Client: The target is a SnoaL-like domain-containing protein from Actinomycetes: MTAEPASLAAREAVRDTLAAYTHAGDRYRLDDLAALFTEDGVLEIRGREPARGRAAIVAALTAPGGESRTTRFFVRHFVTNVWFEELTVDVARVASYFAVLTPSGLDHWGRYRDELVPVGDRWLFRHRRVTVDAAAPDSSVPAELLR

The starting binder is a nanobody: EVQLVESGGGLVQPGGSLRLSCAASGRTSGIKLMAWFRQAPGQEREFVAGILVRSGFTLYADSVRGRFTNSRDNSKNTLYLQMNSLRAEDTAVYYCAATAKGYWFNTFGEGTFEYWGQGTLVTVSS

Structure prediction before any mutation:
């Protein structure tokens, strides 16, 4: 099998964006997370209204009442099985699994369905759909997201 | 419904110690997170310490780390805050809080906690 150097570079840039999202989220750096989306990008969490644009994305992920980063229990997102369903010069469509650990252990897990587009030397999310498939009984995930 | 009742507040000299208690009653089996908050006069309420009920893992505000110890007695549904090396700036009303709900990225804020006690006053003064 041969792959064009540009195709390999695109795959790596997309994987870097997927990783950057989890690092930003796990550190509660929501502005950094939102910057991984295009200006009109959409974060869609199944069971809630899609958040359209960076400001709405930050708002959708911000805890009510405002909590400093120093008062959070840690969380770790692990993304696996990254599968490029489509890759062209203009778009990447990617499916992956995620699992989330907290100090209580395995907390919740699910799937990402992503559409990314090239912006300069990077690939940014135009759309990320998050589906939570299951959660531990004492998970912090809002219950309405489990259907 | 969950009820939280704090006790153990009082007047103490700098460098002294106090132990706060928060007794939980009602439908407590679903509680996932318990925490202590405090509010000094004219200040916003601030996080002090939190505990994940299932694991017992605790987190502390930087201002109290090393001086305060959060713990829980599962058999009594009671949350404790052992406060050592108390300082004048620890003077506040201390509130116990609990929730059966969480939010993204395992965060705590006043808006994520469903149940609150009425508070217990701690005064650190010579």
């Amino acid at each position: 099998m041969t792959a064009e150097p540009a195709s390999l570079a695109a795959r790596e840039a997309v994987r870097d964006t997927l990783a950057a999202y989890t690092h930003a989220g796990d550190r509660y750096r929501l502005d950094d997370l939102a910057a991984l989306f295009t200006e009109d990008g959409v974060l869609e969490i199944r069971g809630r209204e899609p958040a359209r644009g960076r400001a709405a994305i930050v708002a959708a992920l911000t805890a009510p009442g405002g909590e400093s980063r120093t008062t959070r229990f840690f969380v770790r997102h692990f993304v696996t099985n990254v599968w490029f369903e489509e890759l062209t010069v203009d778009v990447a469509r990617v499916a992956s699994y995620f699992a989330v650990l907290t100090p209580s252990g395995l907390d919740h897990w699910g799937r990402y369905r992503d559409e990314l587009v090239p912006v300069g030397d990077r690939w940014l999310f135009r759309h990320r759909r998050v589906t939570v498939d299951a959660a531990a009984p004492d998970s912090s995930v809002p219950a309405e997201l489990l259907r | 419904e969950v009820q939280l009742v704090e006790s153990g507040g009082g007047l103490v000299q700098p460098g002294g110690s106090l132990r706060l208690s928060c007794a939980a009653s009602g439908r407590t089996s679903g509680i996932k997170l318990m925490a202590w908050f405090r509010q000094a006069p004219g200040q916003e309420r601030e996080f002090v310490a939190g505990i994940l009920v299932r694991s017992g893992f605790t987190l502390y505000a930087d201002s109290v780390r090393g001086r305060f110890t959060n713990s829980r007695d599962n058999s009594k549904n009671t949350l404790y805050l052992q406060m050592n090396s108390l300082r004048a700036e620890d003077t506040a009303v201390y509130y116990c809080a609990a929730t059966a709900k969480g939010y993204w990225f395992n965060t705590f804020g006043e808006g994520t906690f469903e149940y609150w006690g009425q508070g217990t006053l701690v005064t650190v003064s010579s």

Where do they meet?

Consultant: Every structure and outcome here is a computed prediction, untested by experiment. Numbering runs sequentially along each chain, not by an antibody scheme. Binder residues L33, L52, F57, L59, N106 and F108 gather around F73, in a target loop. In CDR3, Y103, W104 and F105 reach the target's helical L61, while the binder's K32 and R54 meet the target loop carrying D138.

Client: Call the best design so far the parent. The first candidate is I51→V + G102→L + N106→Y. I51 grazes target F73, and G102 target S140. N106 pairs backbones with target F73 and touches target T102. Is predicted binding worse or better?

Consultant: Worse. No reliable pose emerges. Leucine or tyrosine may crowd CDR3, but the edits cannot be separated.

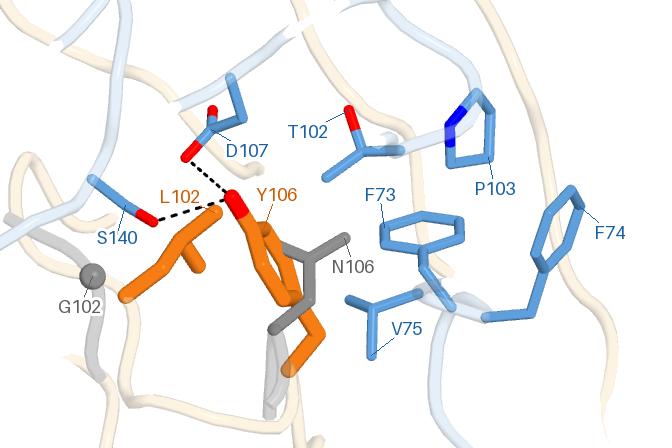
N106→Y and G102→L near target F73, T102 and S140, with old side chains gray, new ones orange and target residues blue. Throughout, dashed lines are the polar contacts of just the one model drawn; only those that persist from model to model count as bonds in the text.

Client: S55, in CDR2, rests against target S104. Is S55→T expected to increase affinity?

Consultant: No; essentially no change is expected, so the parent stays. Threonine keeps that contact, and binder N106 picks up target V75. An extra methyl group seems tolerable here.

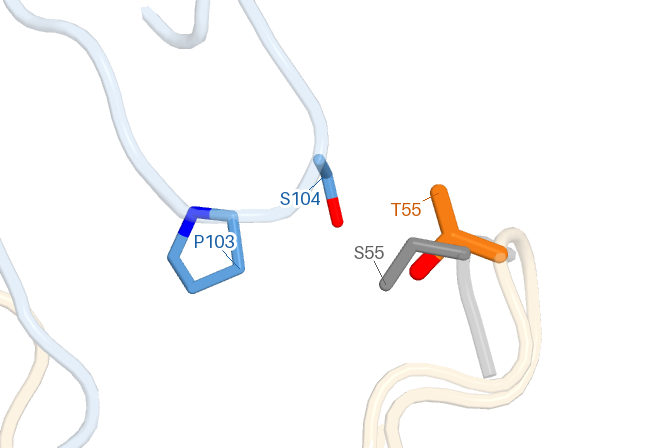
S55→T beside target P103 and S104.

Client: L33, in CDR1, lies against target F73, which T58 only brushes, and R54 forms a salt bridge with target D138. Would you expect L33→V + R54→Y + T58→V to loosen the binder's hold?

Consultant: Yes, the predicted hold loosens, and the binder's placement becomes uncertain. Tyrosine cannot form that salt bridge, though either valine could also contribute.

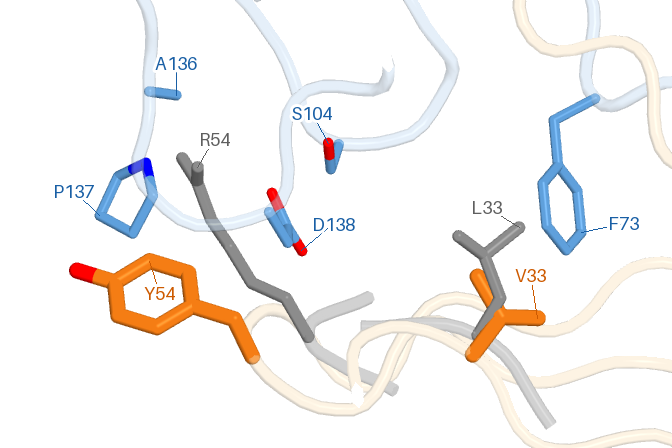
R54→Y and L33→V with target F73 and D138.

Client: F57, in CDR2, contacts target F73 and P103, while I51 and G102 only skim the target. Is modelled binding worse or better with I51→R + F57→M + G102→R?

Consultant: Worse, with no dependable pose. Accommodating two long, charged side chains while losing an aromatic ring may be too much.

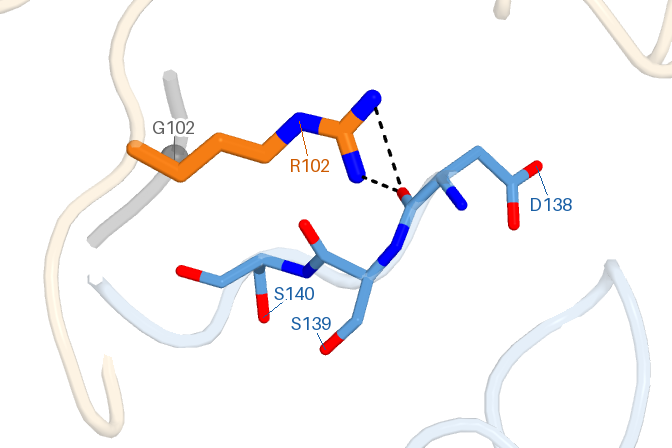
G102→R beside target D138, S139 and S140.

Client: G50, in CDR2, sits just within reach of target F73. Is G50→K expected to increase affinity?

Consultant: No; a decrease is expected. The complex is too uncertain to read contacts from, but there is probably little room for lysine beside that ring.

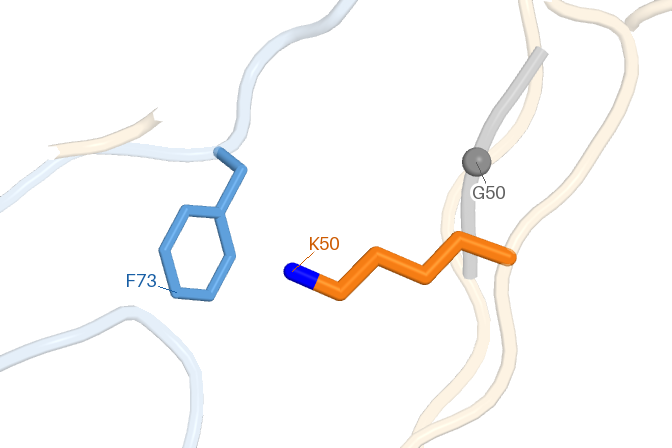
G50→K beside target F73.

Client: Back to S55, against target S104. Would you expect S55→M to loosen the hold?

Consultant: Yes, it is predicted to loosen, leaving no clear pose. Since threonine is tolerated, the position may prefer a short side chain with a hydroxyl.

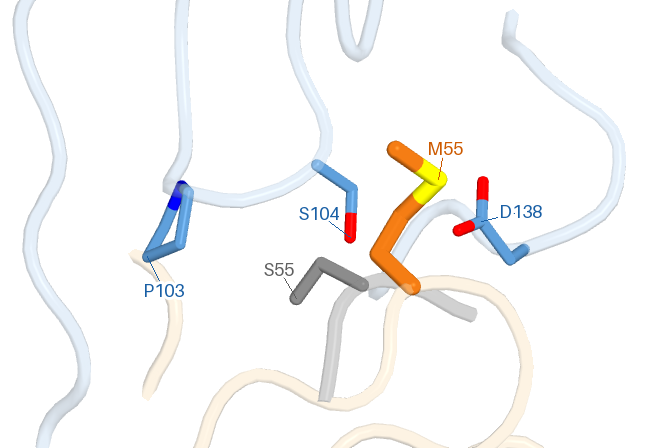
S55→M with target P103, S104 and D138.

Client: T112, in CDR3, leans on target P64. Is predicted binding worse or better with T112→Y?

Consultant: Worse. The binder cannot be placed with confidence; perhaps the ring is too large for the space beside the proline.

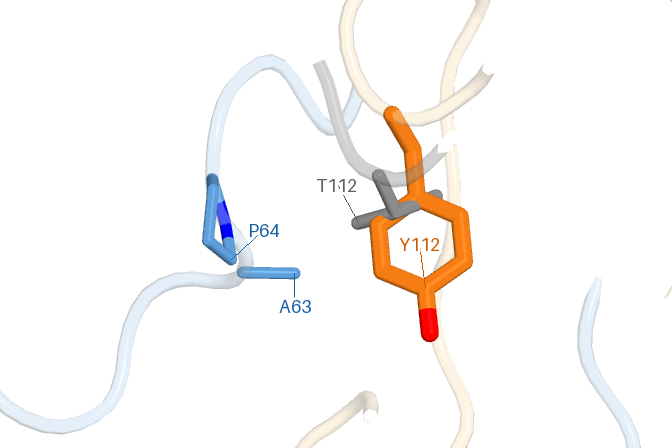
T112→Y beside target A63 and P64.

Client: L33 and L52 both touch target F73, L52 also meets target P103, and R54 pairs with target D138. Is L33→A + L52→D + R54→S expected to raise affinity?

Consultant: No; a drop is expected, and no trustworthy pose remains. Together the edits remove hydrophobic surface and a salt-bridge partner, a plausible cost.

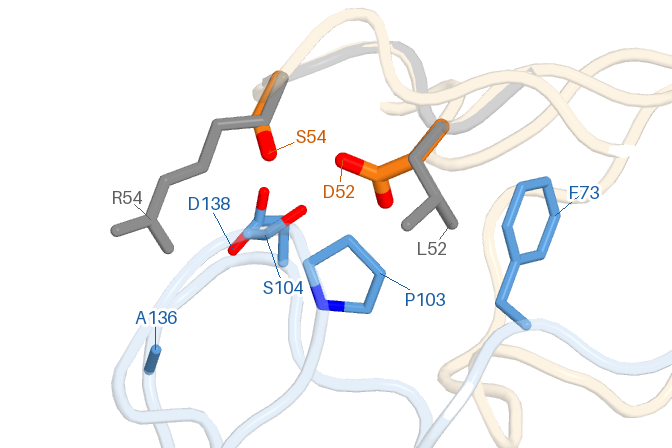
R54→S and L52→D laid onto the parent's pose, with target F73, P103 and D138.

Client: N106 sits against target F73 and T102. Would you expect N106→V alone to loosen the hold?

Consultant: Yes, the modelled hold loosens, with the pose unresolved. Valine branches close to the backbone, which might disturb the main-chain hydrogen bond to target F73.

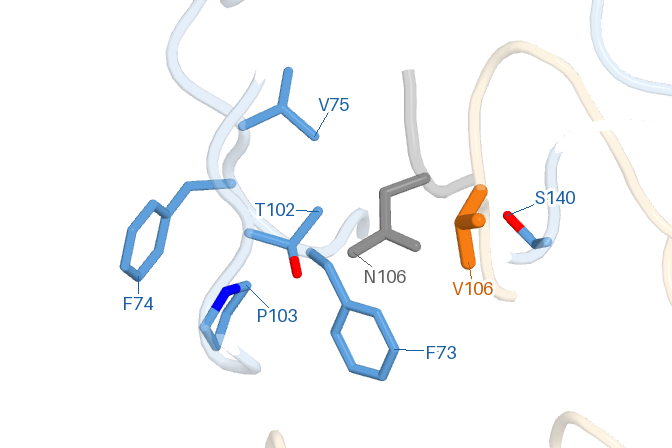
N106→V among target F73, V75 and T102.

Client: F108, in CDR3, lies against target F73, G50 grazes that residue, and S55 meets target S104. Is predicted binding worse or better with G50→P + S55→G + F108→N?

Consultant: Worse, without a convincing pose. Altered CDR2 flexibility or the missing aromatic ring could be responsible.

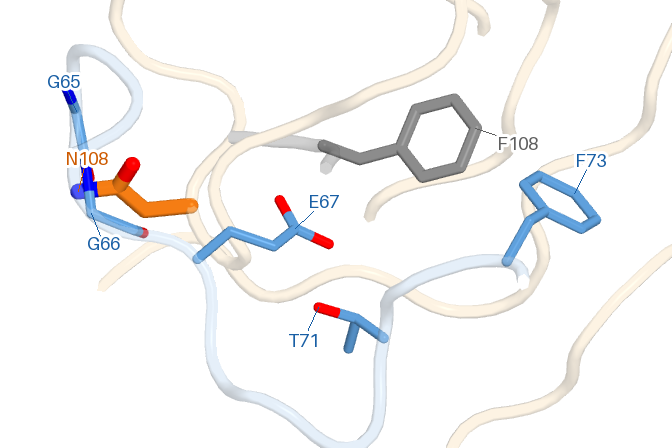
F108→N laid onto the parent's pose, with target E67, T71 and F73.

Client: Is L33→R, replacing that leucine against target F73, expected to increase affinity?

Consultant: Yes, an increase is expected, and this becomes the parent. R33 makes no consistent target contact, but the pose shifts. Binder F105 gains target T62, A63 and P64; binder L59 leaves target F73; and binder Y103 loses target T62 and a hydrogen bond to target A60. These contacts don't clearly explain the gain.

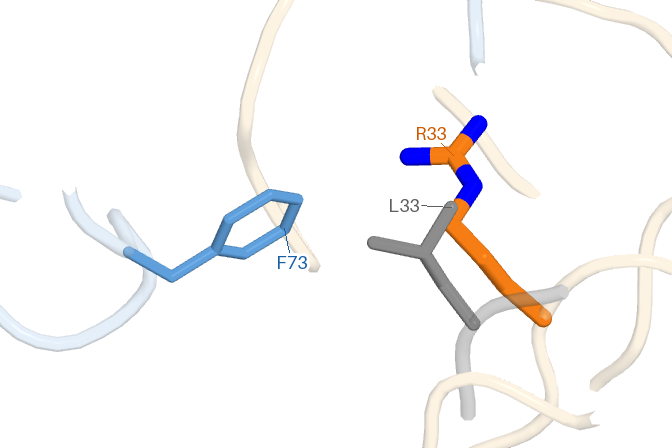
L33→R beside target F73.

Client: In this parent, W104 nestles among target I45, V132, V141, P142 and L145 and pairs backbones with target S140, whose loop G102 skims. T107 hydrogen-bonds to target T71 and touches target R72. Would you expect G102→A + W104→M + T107→I to loosen the hold?

Consultant: Yes, it is predicted to loosen greatly, and no credible pose emerges. Methionine may underfill the hydrophobic patch, and isoleucine lacks threonine's hydroxyl, but no edit is tested alone.

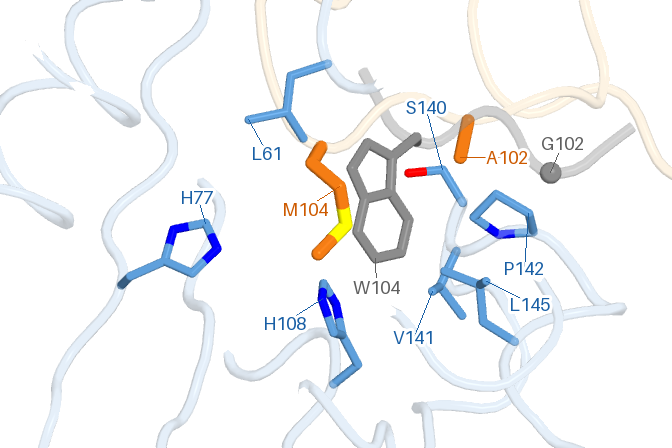
W104→M and G102→A with target S140, V141, P142 and L145.

Client: N106 now hydrogen-bonds to the backbone of target F73 and touches target V75. Is predicted binding worse or better with N106→D?

Consultant: Worse. Aspartate gains a hydrogen bond to target S140 but loses the bonding to F73 and sits near target D107. With size hardly changed, charge repulsion is a likely cause.

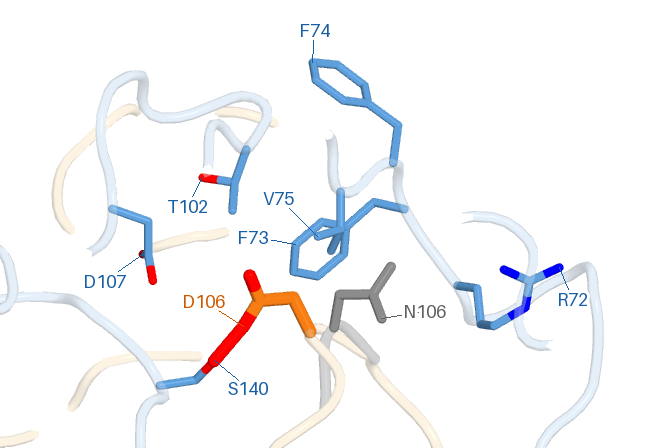
N106→D with target F73, D107 and S140.

Client: F108 pairs backbones with target T71 and rests on target F73. Is F108→N by itself expected to increase affinity?

Consultant: No; a decrease is expected. Asparagine touches both and hydrogen-bonds to T71's backbone, while other CDR3 contacts rearrange. A small amide probably covers F73 less well than a ring does.

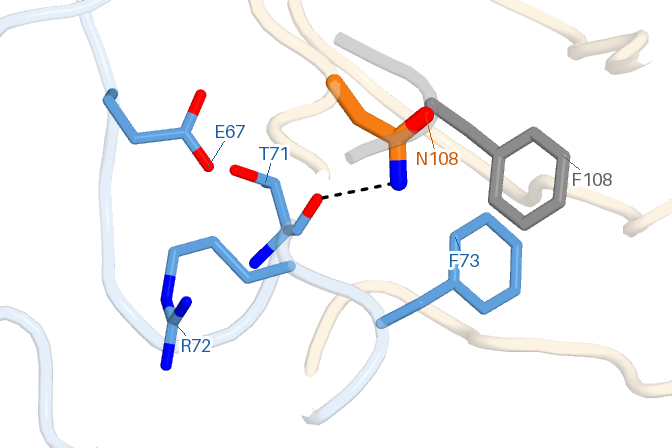
F108→N beside target T71, R72 and F73.

Client: K101 has no stable target contact, F105 lies along target L61 to P64, and T112 now only brushes P64. Would you expect K101→P + F105→G + T112→V to loosen the hold?

Consultant: No, the predicted hold tightens, and all three edits join the parent. P101 meets target S140, G105 grazes target F73, and V112 lightly touches target P64. Binder W104 gains contact with S140 as Y103 loses its backbone bond there. Proline and glycine may reshape CDR3 favorably, though no single edit can take the credit.

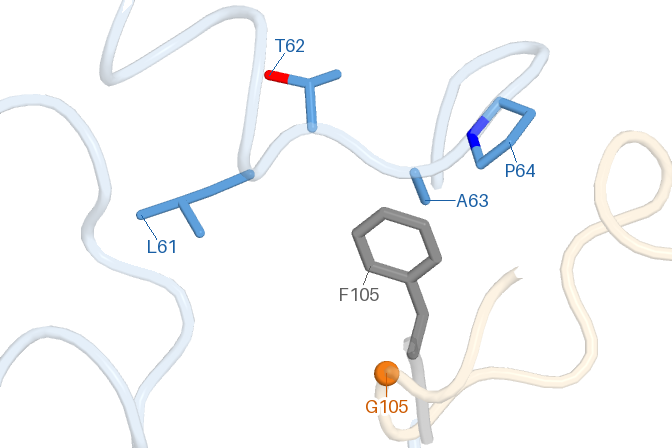
F105→G with target L61, T62, A63 and P64.

Client: N106 still bonds to target F73's backbone and lies against target F73 and V75. Is predicted binding worse or better with N106→G?

Consultant: Better, so it carries forward. Only the backbone pairing with F73 remains. Glycine may let the loop make that bond with less strain or crowding, consistent with the poorer results for other substitutions here.

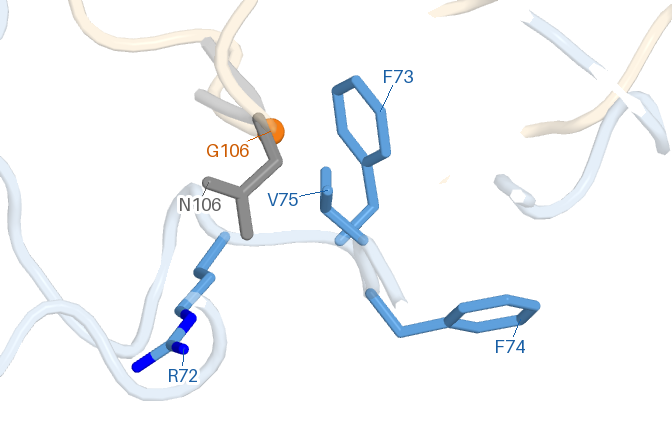
N106→G beside target R72, F73 and V75.

Client: S55 now hydrogen-bonds to target S104, L59 touches target T71 and R72, and F108 still meets target T71 and F73. Is S55→G + L59→I + F108→N expected to increase affinity?

Consultant: No; a large decrease is expected. G55 loses S104, and binder R33 and P101 lose contacts the parent makes with target S140. I59 adds F73, and N108 hydrogen-bonds to target T70 and T71, apparently without compensating. F108→N probably contributes, given its earlier result alone.

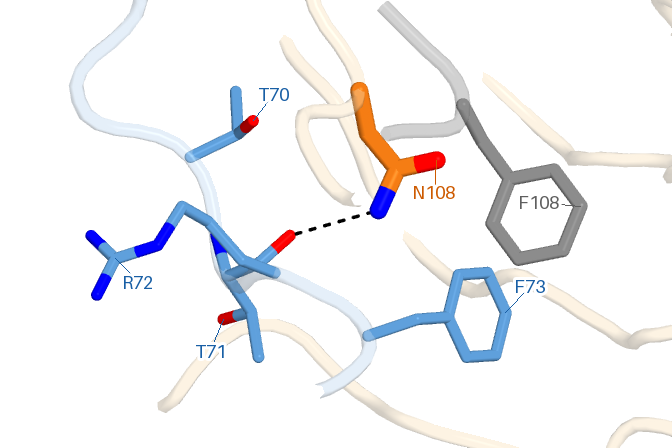
F108→N with target T70, T71 and F73.

Client: G106 has just its backbone bond to target F73. Would you expect G106→D to loosen the hold?

Consultant: Yes, the predicted hold loosens sharply. Aspartate keeps that bond, touches target F73 and V75, and forms a salt bridge with target R72, while binder R33 loses its hydrogen bond to target S140. The contacts alone don't explain so large a drop; confining a charge or losing glycine's flexibility may outweigh the additions.

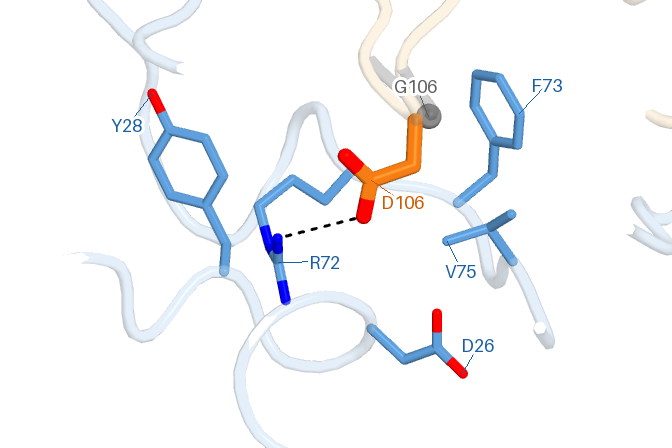
G106→D with target R72, F73 and V75.

Client: Which design comes out best overall?

Consultant: The one carrying L33→R + K101→P + F105→G + N106→G + T112→V, predicted to bind far better than the start, with a confidently modelled interface: EVQLVESGGGLVQPGGSLRLSCAASGRTSGIKRMAWFRQAPGQEREFVAGILVRSGFTLYADSVRGRFTNSRDNSKNTLYLQMNSLRAEDTAVYYCAATAPGYWGGTFGEGVFEYWGQGTLVTVSS

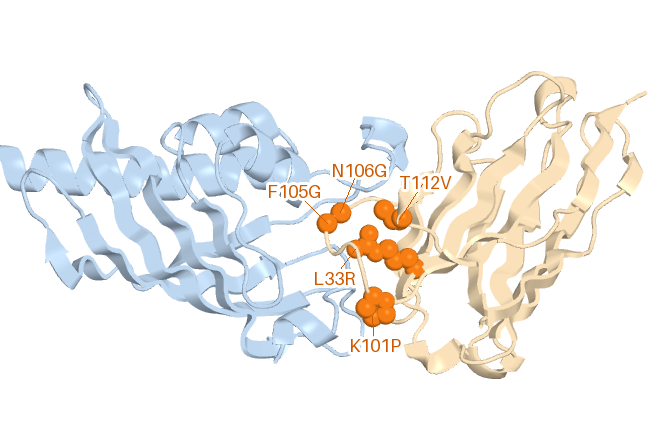
The whole final complex, with the target pale blue, the binder pale orange and side chains that differ from the start as orange spheres.

Client: What does this target want from a binder?

Consultant: The predictions favor hydrophobic cover for target F73, supplied by binder L52, F57 and F108, with the most direct evidence for the ring at 108. They prefer arginine to leucine at binder position 33, where it ends up touching F73 and hydrogen-bonding to target S140.

They also favor a CDR3 that binds through its backbone: G102, G106 and F108 pair with target S140, F73 and T71 respectively. Glycine does best of the residues tried at 106, while P101, G105 and V112 are supported only as a group. The best design keeps the large W104 against target V141, P142 and L145, R54 by target D138, and the small hydroxyl-bearing S55 and T107 at target S104 and T71. Of those four binder positions, only 55 is probed alone, and it also accepts threonine.

On the binder, the predictions argue against lysine at 50, methionine at 55, tyrosine at 112, asparagine at 108, and valine or aspartate at 106, even where aspartate offers a salt bridge.